# Substitutions in an antibody Fv against a Clostridiales RNA-binding protein

The target was an RNA-binding protein from a Clostridiales bacterium.

Target sequence: MRTIEVGDVVRSTQGRDRGRCFFVLEADARRVTLADGKLRKLASPKRKNRRHVTFVLRPDCPVRDKVLQGRLPIDAEVRKSLAALLAAGDAEG

Starting Fv, with each chain numbered sequentially: VH: EVQLVQSGAEVKKPGSSVKVSCKASGGTFERSGFNWVRQAPGQGLEWMGGIIPNFGKLNYAQKFQGRVTITADESTSTAYMELSSLRSEDTAVYFCARWESSEDQDIEIWGQGTMVTVSS VL: QSVLTQPPSASGTPGLRVTISCSGSSSIIGRYSVNWYQHLPGTAPKLLIHSATKRPSGVPDRFSGSKSGTSASLAISGLQSEDEADYYCAAEHDFKVIMVFGGGTKLTVL

Co-folded model of the target and the binder:
């Protein structure tokens, strides 16, 4: 279950995005399409090579549910969801 | 309130092309996608293709691949559908439908339809 | 050859309930967002149900939808003469820019 899939949260390992987390909106054999609703907004997402991201978590959240249903989320809910998920991850350590 | 206004009816000869426009007034273009659907006389609804301009998604139904071109212009909030090599069986009403993402329920609105008649 | 199969016609009695079925594969019905549309000739289609069960604002609650495995259903309770129309199921995916329509069902109110 370390294969990155649509709806996962990943961390960039390369470039200006390095260290930041994103939802995966699309994934193919070589690349993923990423957004965080802030640096990479839904109107201008980032395509990255799979090798340049690492798996963080597979969330149970409305944003992932929406993306798996083939709906496009909005920036505000992506930002809110990432903030909540990362805060919970920090608390667990 | 968002409204969609399509271009007027057209009469075309076989072998020619038609370009139908769909202008959105209001709403947020960045979070919007457009679908084109037609209905020939006595027939059901038939999807032709769809586009999300700012996300960079563009899909065509296999039946129309090679004859249909769908584009959008953000500066005018207008989507376009061009169908080439027209045949009499392309006589139909052509609808555009626009959806806009929202946190709760996506908003979906349809244009009034554009009648295209292909006759010699 | 429609991926989604609907009966070509249905009929119902005013005040009673009618259902319209939409059959497909589990890879379509089970995975995609299923919508229902009401279509009156000379007008644009009207969205009645999205996400298999959800009514948009302004749609009367006598319209309801359900989905199970390889099929979806539209139910109309308290049937009225104005409900006489064509009804289409559709499946959507790829951020709502791939759609597949069923063949449509002509509903007659007797």
């Amino acid at each position: 279950m370390r294969t990155i899939e649509v709806g996962d949260v990943v961390r960039s390992t390369q470039g200006r995005d390095r260290g930041r987390c994103f939802f995966v909106l699309e994934a193919d054999a070589r690349r993923v399409t990423l957004a965080d609703g802030k640096l990479r907004k839904l109107a201008s997402p980032k395509r990255k090579n799979r090798r340049h991201v690492t798996f963080v978590l597979r969330p149970d959240c409305p944003v992932r549910d929406k993306v798996l249903q083939g709906r496009l989320p909005i920036d505000a809910e992506v930002r809110k969801s990432l903030a909540a998920l990362l805060a919970a991850g920090d608390a667990e350590g | 309130e968002v409204q969609l206004v399509q271009s007027g009816a057209e009469v075309k000869k076989p072998g020619s092309s038609v370009k139908v426009s769909c202008k959105a007034s209001g709403g947020t273009f960045e979070r919007s996608g457009f679908n084109w659907v037609r209905q020939a006389p006595g027939q059901g609804l038939e999807w032709m293709g769809g586009i999300i301009p700012n996300f960079g998604k563009l899909n065509y139904a296999q039946k129309f691949q090679g004859r249909v071109t769908i584009t959008a212009d953000e500066s005018t909030s207008t989507a376009y559908m061009e169908l080439s090599s027209l045949r009499s069986e392309d006589t139909a009403v052509y609808f555009c439908a626009r959806w806009e993402s929202s946190e709760d329920q996506d908003i979906e609105i349809w244009g009034q339809g554009t009648m295209v008649t292909v006759s010699s | 050859q429609s991926v989604l199969t609907q009966p070509p016609s249905a009929s119902g009695t005013p005040g009673l309930r009618v259902t319209i079925s939409c059959s497909g594969s589990s890879s379509i019905i089970g995975r995609y967002s299923v919508n229902w549309y009401q279509h009156l000739p000379g007008t644009a289609p009207k969205l009645l149900i999205h996400s298999a069960t959800k009514r948009p604002s302004g749609v009367p609650d006598r319209f309801s939808g359900s989905k199970s495995g390889t099929s979806a259903s539209l139910a109309i309770s308290g049937l009225q003469s104005e409900d006489e129309a064509d009804y289409y199921c559709a499946a959507e995916h790829d951020f709502k820019v791939i759609m597949v329509f069923g063949g449509g069902t002509k509903l007659t109110v007797l």

All structures and binding outcomes here were computed predictions, and none was measured in an experiment.

Mutant 1. Heavy E30Y replaced a CDR-H1 glutamate that rested against target Ala43. The model said this greatly weakened the interface relative to the baseline, the best design so far and at this point the starting Fv. No reliable pose emerged. The ring may have been too bulky for the site, but there were no contacts to confirm that.

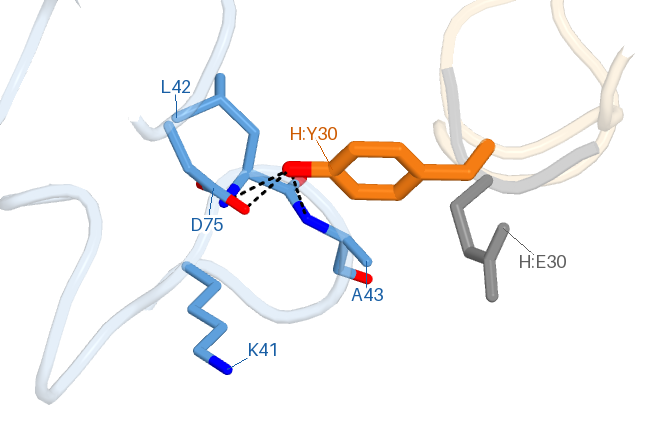
Heavy E30Y near target Lys41, Leu42, Ala43 and Asp75, with the old side chain gray, the new one orange and target residues blue. Dashes in these pictures mark polar contacts in a single prediction; a bond that most other predictions lack is treated as absent in the text.

Mutant 2. Heavy F55A removed a CDR-H2 ring that lay against target Leu25, Glu26, Pro45 and Leu72. Following this substitution, predicted binding was essentially unchanged. Ala55 reached only target Ala43, and heavy Lys57 lost its salt bridge to target Glu26. New hydrogen bonds, from light Ser33 to target Gln69 and light Ser51 to target Arg71, may have compensated.

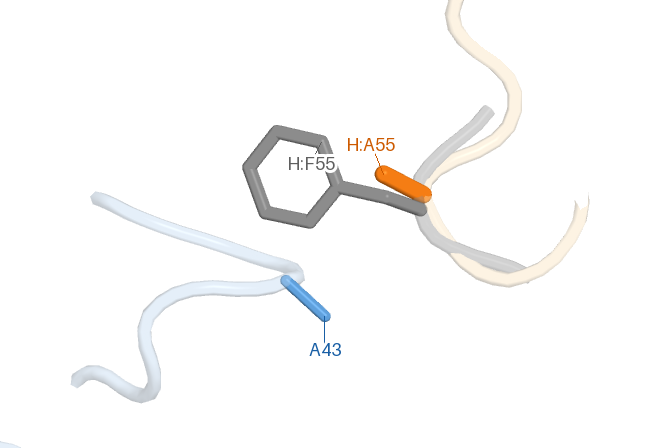
Heavy F55A beside target Ala43, with the old binder laid onto the new pose.

Mutant 3. Light F95K put a charge in place of a CDR-L3 ring that touched target Leu25, Glu26, Val67 and Gly70 through Leu72. Mutant and baseline were computed to be roughly equivalent. The pose shifted, and Lys95 touched only target Glu26. Light Ser33 again bonded to the target Gln69 backbone and light His93 met target Gly70, perhaps offsetting the lost packing.

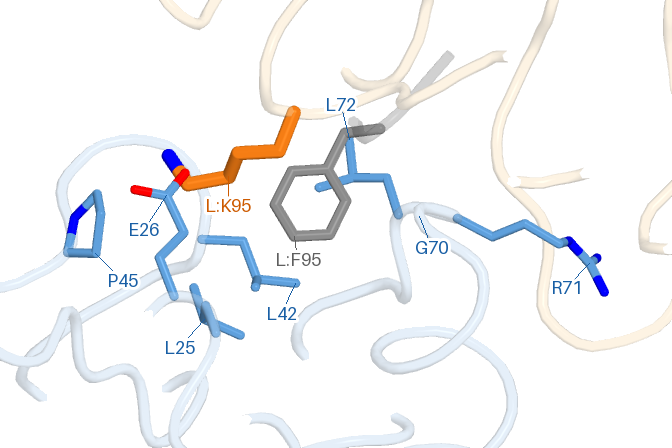
Light F95K among target Leu25, Glu26, Leu42, Pro45, Gly70, Arg71 and Leu72.

Mutant 4. Heavy F55L exchanged the ring on target Leu25, Glu26, Pro45 and Leu72 for a branched side chain. This variant's predicted binding fell far below the baseline, and the model could not place it with confidence. Since alanine had been tolerated, lost bulk alone was an unlikely cause. Leucine's shape may have been the difficulty.

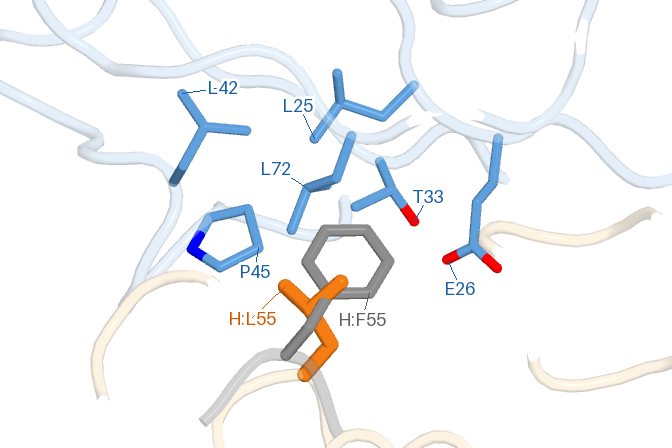
Heavy F55L near target Leu25, Glu26, Thr33, Leu42, Pro45 and Leu72.

Mutant 5. Heavy R31Y changed a CDR-H1 arginine that leaned on target Ile74. With this substitution, affinity was expected to stay put. Tyr31 kept that contact, reached target Leu42 and hydrogen-bonded to target Asp75, while heavy Glu103 lost a backbone hydrogen bond with target Lys66. The gains and the loss may have cancelled, so the starting Fv remained the baseline.

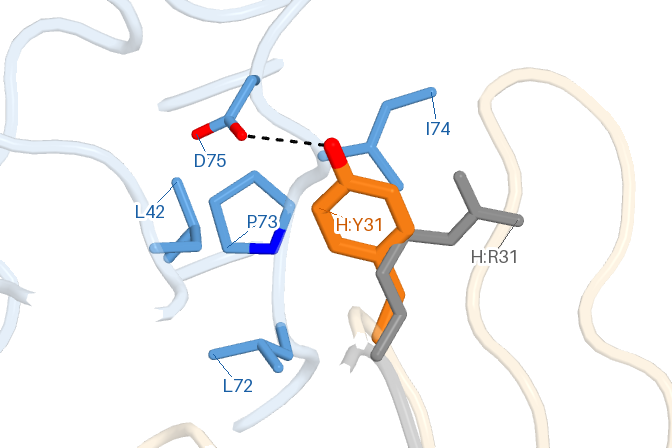
Heavy R31Y beside target Leu42, Leu72, Pro73, Ile74 and Asp75.

Mutant 6. Heavy N54I made a polar CDR-H2 residue on target Ala43 hydrophobic. The model said this strengthened the interface, and the mutant became the baseline. Ile54 itself had no lasting target contact. Its neighbor, heavy Phe55, left target Leu25, Glu26 and Pro45 for Ala43, while light Ser33 bonded to the target Gln69 backbone and settled against Arg71. The benefit was probably indirect, through a reseating of the loops.

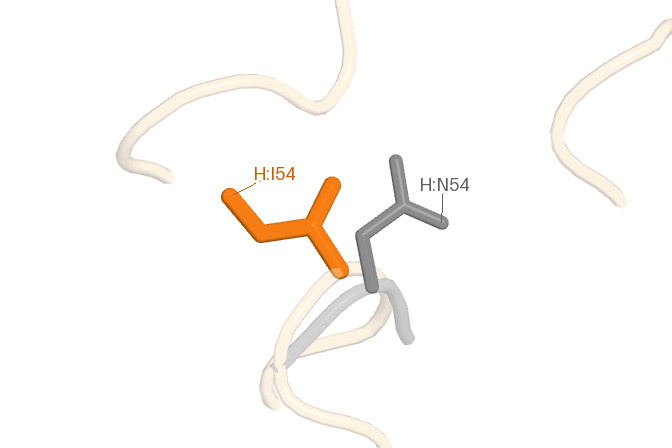
Heavy N54I, with the old binder laid onto the new pose and no target residue close enough to draw.

Mutant 7. Heavy R31N was combined with light K54I, D94Q and K96E. Heavy Arg31 had touched target Ile74, and light Lys54 had no regular contact. Light Asp94 had lain along target Gly70 through Leu72, and light Lys96 had grazed target Glu26. Following these substitutions, predicted binding improved, and all were carried forward. Heavy Asn31 stayed on target Ile74, light Ile54 stayed clear, and light Gln94 preserved the hydrogen bonds to the target Gly70 and Leu72 backbone. Heavy Glu103 gained packing against target Ile74 and Lys80, although light Glu96 now sat near the like-charged target Glu26. This mutant alone could not show which substitution helped.

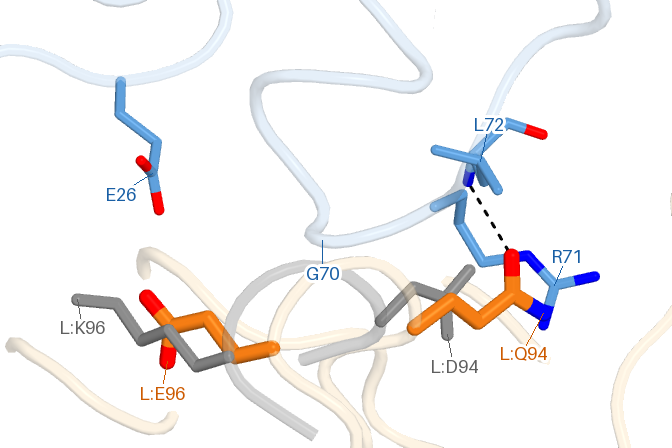
Light D94Q and K96E near target Glu26, Gly70, Arg71 and Leu72.

Mutant 8. Heavy F55W and E103L came with light Y32I and F95V. Heavy Phe55 had covered target Leu42, Ala43 and Leu72, and heavy Glu103 had formed a salt bridge with target Lys80. Light Tyr32 had brushed target Gln69, and light Phe95 had rested on target Leu25, Glu26 and Leu72. The computed result was far worse than the baseline. Heavy Trp55 hydrogen-bonded to the target Leu42 backbone, and light Ile32 remained peripheral. However, heavy Leu103 could not form the salt bridge, and light Val95 missed target Leu25. Either loss might have contributed, but neither was isolated.

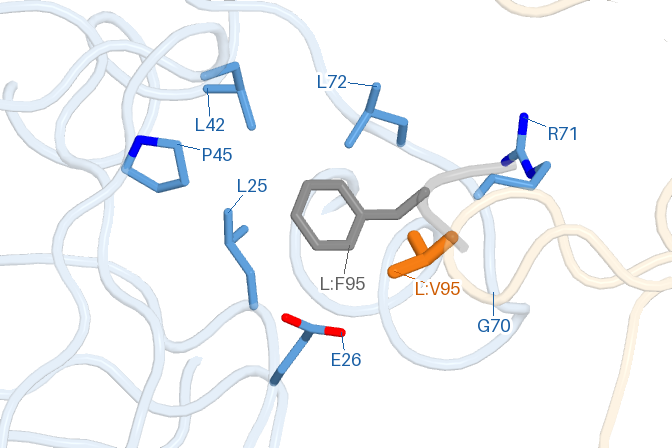
Light F95V among target Leu25, Glu26, Leu42, Pro45, Gly70, Arg71 and Leu72.

Mutant 9. Heavy F55L was tried on the current baseline, where the ring spanned target Leu42, Ala43 and Leu72. The variant greatly underperformed the baseline in predicted binding. Leu55 retained only target Ala43, suggesting that the flat ring bridged this hydrophobic patch in a way leucine could not. Alanine had been tolerated only in the starting Fv, where the ring sat differently.

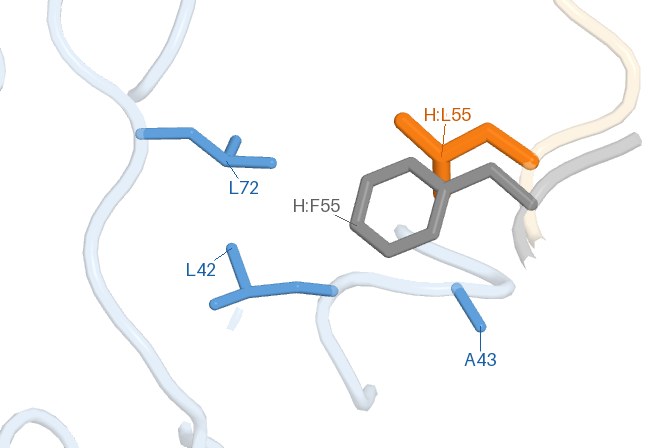
Heavy F55L beside target Leu42, Ala43 and Leu72.

Mutant 10. Heavy F55L was joined by light H93R, Q94R and F95L. The heavy ring had covered target Leu42, Ala43 and Leu72. Light His93 had touched target Gly70, light Gln94 had followed target Gly70 through Leu72, and light Phe95 had met target Leu25, Glu26 and Leu72. Affinity was expected to decrease sharply. Light Arg93 bonded to the target Leu68 backbone, and light Leu95 lay along target Gly70 through Leu72. Light Arg94 lost the bond to target Leu72 and brought positive charge near target Arg71. Because heavy F55L was damaging alone, the light substitutions could not be judged separately.

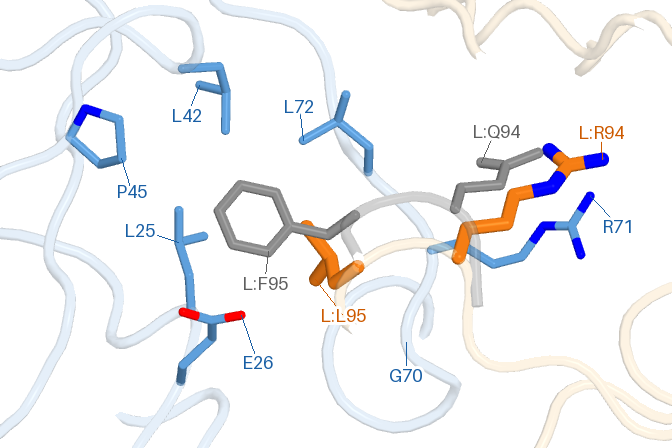
Light F95L and Q94R near target Leu25, Glu26, Leu42, Pro45, Gly70, Arg71 and Leu72.

Mutant 11. Light E92W enlarged a CDR-L3 residue that only skimmed target Gln69, Gly70 and Arg71. The model said this severely weakened the interface. Trp92 made little contact itself, while heavy Trp99 came off target Leu72 and light His50 came off target Arg71. The indole may have crowded neighboring loops, and it also removed a negative charge near that arginine.

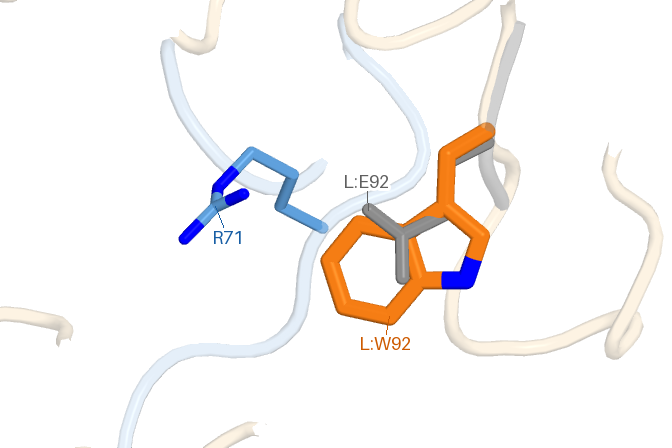
Light E92W beside target Arg71.

Mutant 12. Light Q94D restored the original aspartate where glutamine touched target Arg71 and bonded to the target Gly70 and Leu72 backbone. Following the reversion, predicted binding was greatly impaired. Yet Asp94 kept those bonds and added a salt bridge to target Arg71, so the contacts did not explain the result. One possibility was the cost of burying a charge. The reversion did show that the model preferred Gln94 in this background.

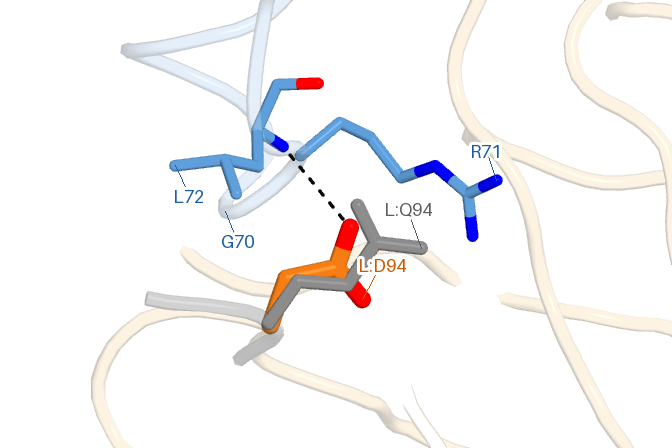
Light Q94D with target Gly70, Arg71 and Leu72.

Mutant 13. Light F95Y added a hydroxyl to the ring lying on target Leu25, Glu26 and Leu72. The prediction put it about level with the baseline. Tyr95 kept target Glu26 and Leu72 but lost Leu25. As with lysine earlier, giving up the Leu25 contact appeared to cost little.

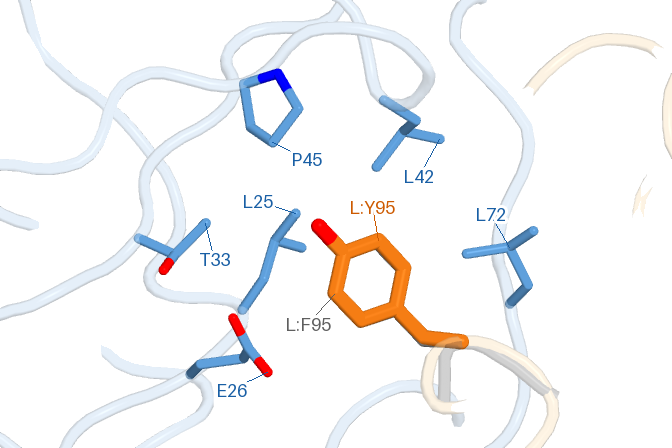
Light F95Y among target Leu25, Glu26, Thr33, Leu42, Pro45 and Leu72.

Mutant 14. Light G30P stiffened CDR-L1 at a glycine that scarcely reached target Leu68. This variant's modelled binding paralleled the baseline. Pro30 remained peripheral, and adjacent light Arg31 lost its backbone hydrogen bond to target Gly70. That bond was apparently dispensable, or the added rigidity made up for it.

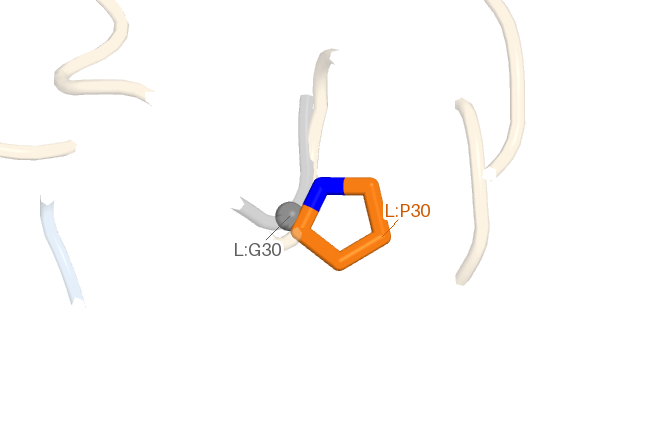
Light G30P, with no target residue close enough to draw.

Mutant 15. Light H50E placed an acid at a framework position that pressed against target Arg71. Affinity was expected to hold steady. Glu50 formed a salt bridge with that arginine and light Ser51 hydrogen-bonded to it, but light Ser33 stopped packing against it. Target Arg71 already paired with heavy Asp106, so another acid may have had little to add.

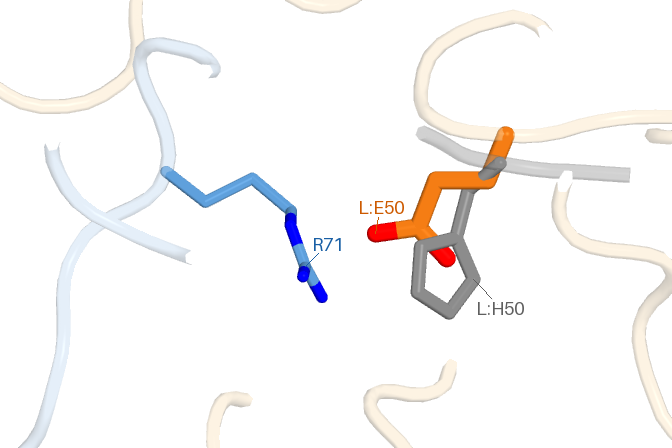
Light H50E beside target Arg71.

Mutant 16. Heavy D106E accompanied light R31F, S51T and F95N. Heavy Asp106 had formed salt bridges with target Lys66 and Arg71, and light Arg31 had bonded to the target Gly70 backbone. Light Ser51 had grazed target Gln69 and Arg71, and light Phe95 had touched target Leu25, Glu26 and Leu72. The model said the combination weakened the interface. Heavy Glu106 kept the salt bridges, light Thr51 met target Gln69, and light Asn95 hydrogen-bonded to target Glu26. Light Phe31 lost the backbone bond, however, and heavy Phe55 slid off target Leu42 and Leu72. That slip resembled mutant 9 and may have mattered, though no single substitution could be blamed.

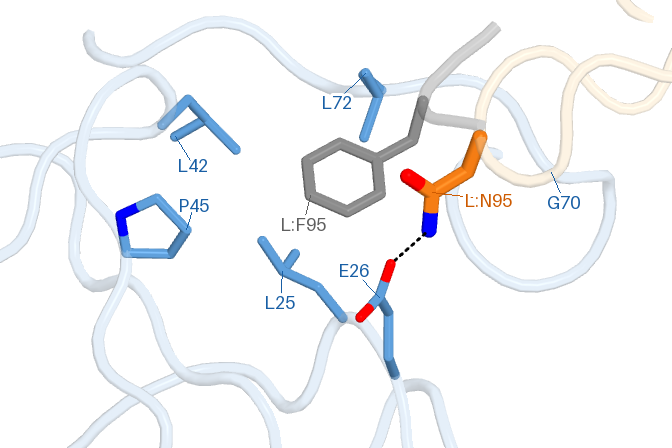
Light F95N among target Leu25, Glu26, Leu42, Pro45, Gly70 and Leu72.

Mutant 17. Light H93Y lengthened a CDR-L3 side chain that rested on target Gly70. Following this substitution, predicted binding improved, and the mutant became the baseline. Tyr93 kept that contact and reached target Glu26 with both packing and a hydrogen bond. Light Phe95 left target Glu26 and gained Val67, while light Ser33 hydrogen-bonded to target Arg71. Tyrosine probably supplied a polar partner for the acid while the neighboring ring took up more hydrophobic surface.

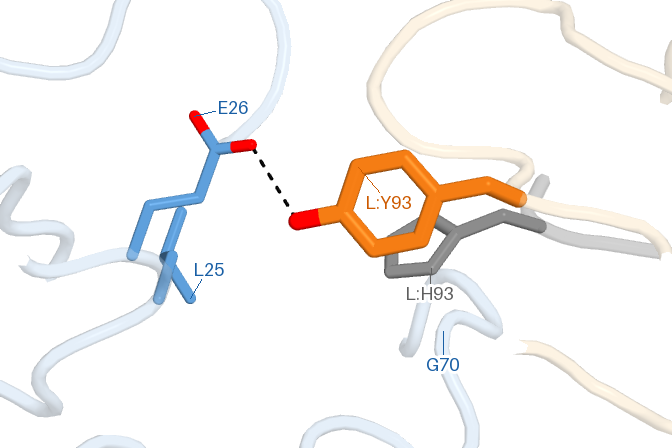
Light H93Y with target Leu25, Glu26 and Gly70.

Mutant 17 was the best design overall, with predicted binding far better than that of the starting Fv. It carried heavy R31N and N54I, and light K54I, H93Y, D94Q and K96E.

Final Fv: VH: EVQLVQSGAEVKKPGSSVKVSCKASGGTFENSGFNWVRQAPGQGLEWMGGIIPIFGKLNYAQKFQGRVTITADESTSTAYMELSSLRSEDTAVYFCARWESSEDQDIEIWGQGTMVTVSS VL: QSVLTQPPSASGTPGLRVTISCSGSSSIIGRYSVNWYQHLPGTAPKLLIHSATIRPSGVPDRFSGSKSGTSASLAISGLQSEDEADYYCAAEYQFEVIMVFGGGTKLTVL

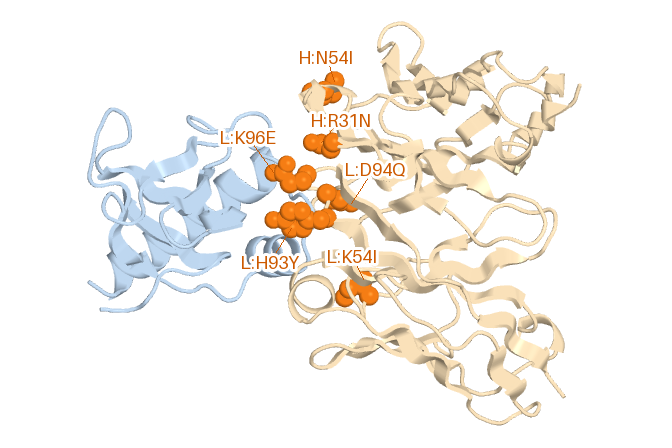
The whole final complex, with the target pale blue, the binder pale orange and side chains that differ from the start as orange spheres.

The predictions favored a binder that gripped the target loop around Gly70, Arg71 and Leu72 with both chains. Aromatic rings at heavy Phe55, heavy Trp99 and light Phe95 surrounded target Leu72, with heavy Phe55 also covering Leu42 and Ala43. Light position 95 was more forgiving, accepting tyrosine and, in the starting Fv, lysine. Heavy position 54 did better with isoleucine than asparagine, despite making no steady contact.

The exposed target backbone from Gln69 to Leu72 took hydrogen bonds from light Arg31, Ser33 and Gln94 and from heavy Ser101. Neutral glutamine was strongly preferred to aspartate at light position 94, and tyrosine at light position 93 suited target Glu26. Acids met the target's basic residues in the final model: heavy Asp106 paired with Lys66 and Arg71, light Glu92 with Arg71, and heavy Glu103 with Lys80.

The predictions argued against leucine at heavy position 55, tyrosine at heavy position 30 and tryptophan at light position 92. They also gave no reward for further acids around target Arg71, even when a new salt bridge formed.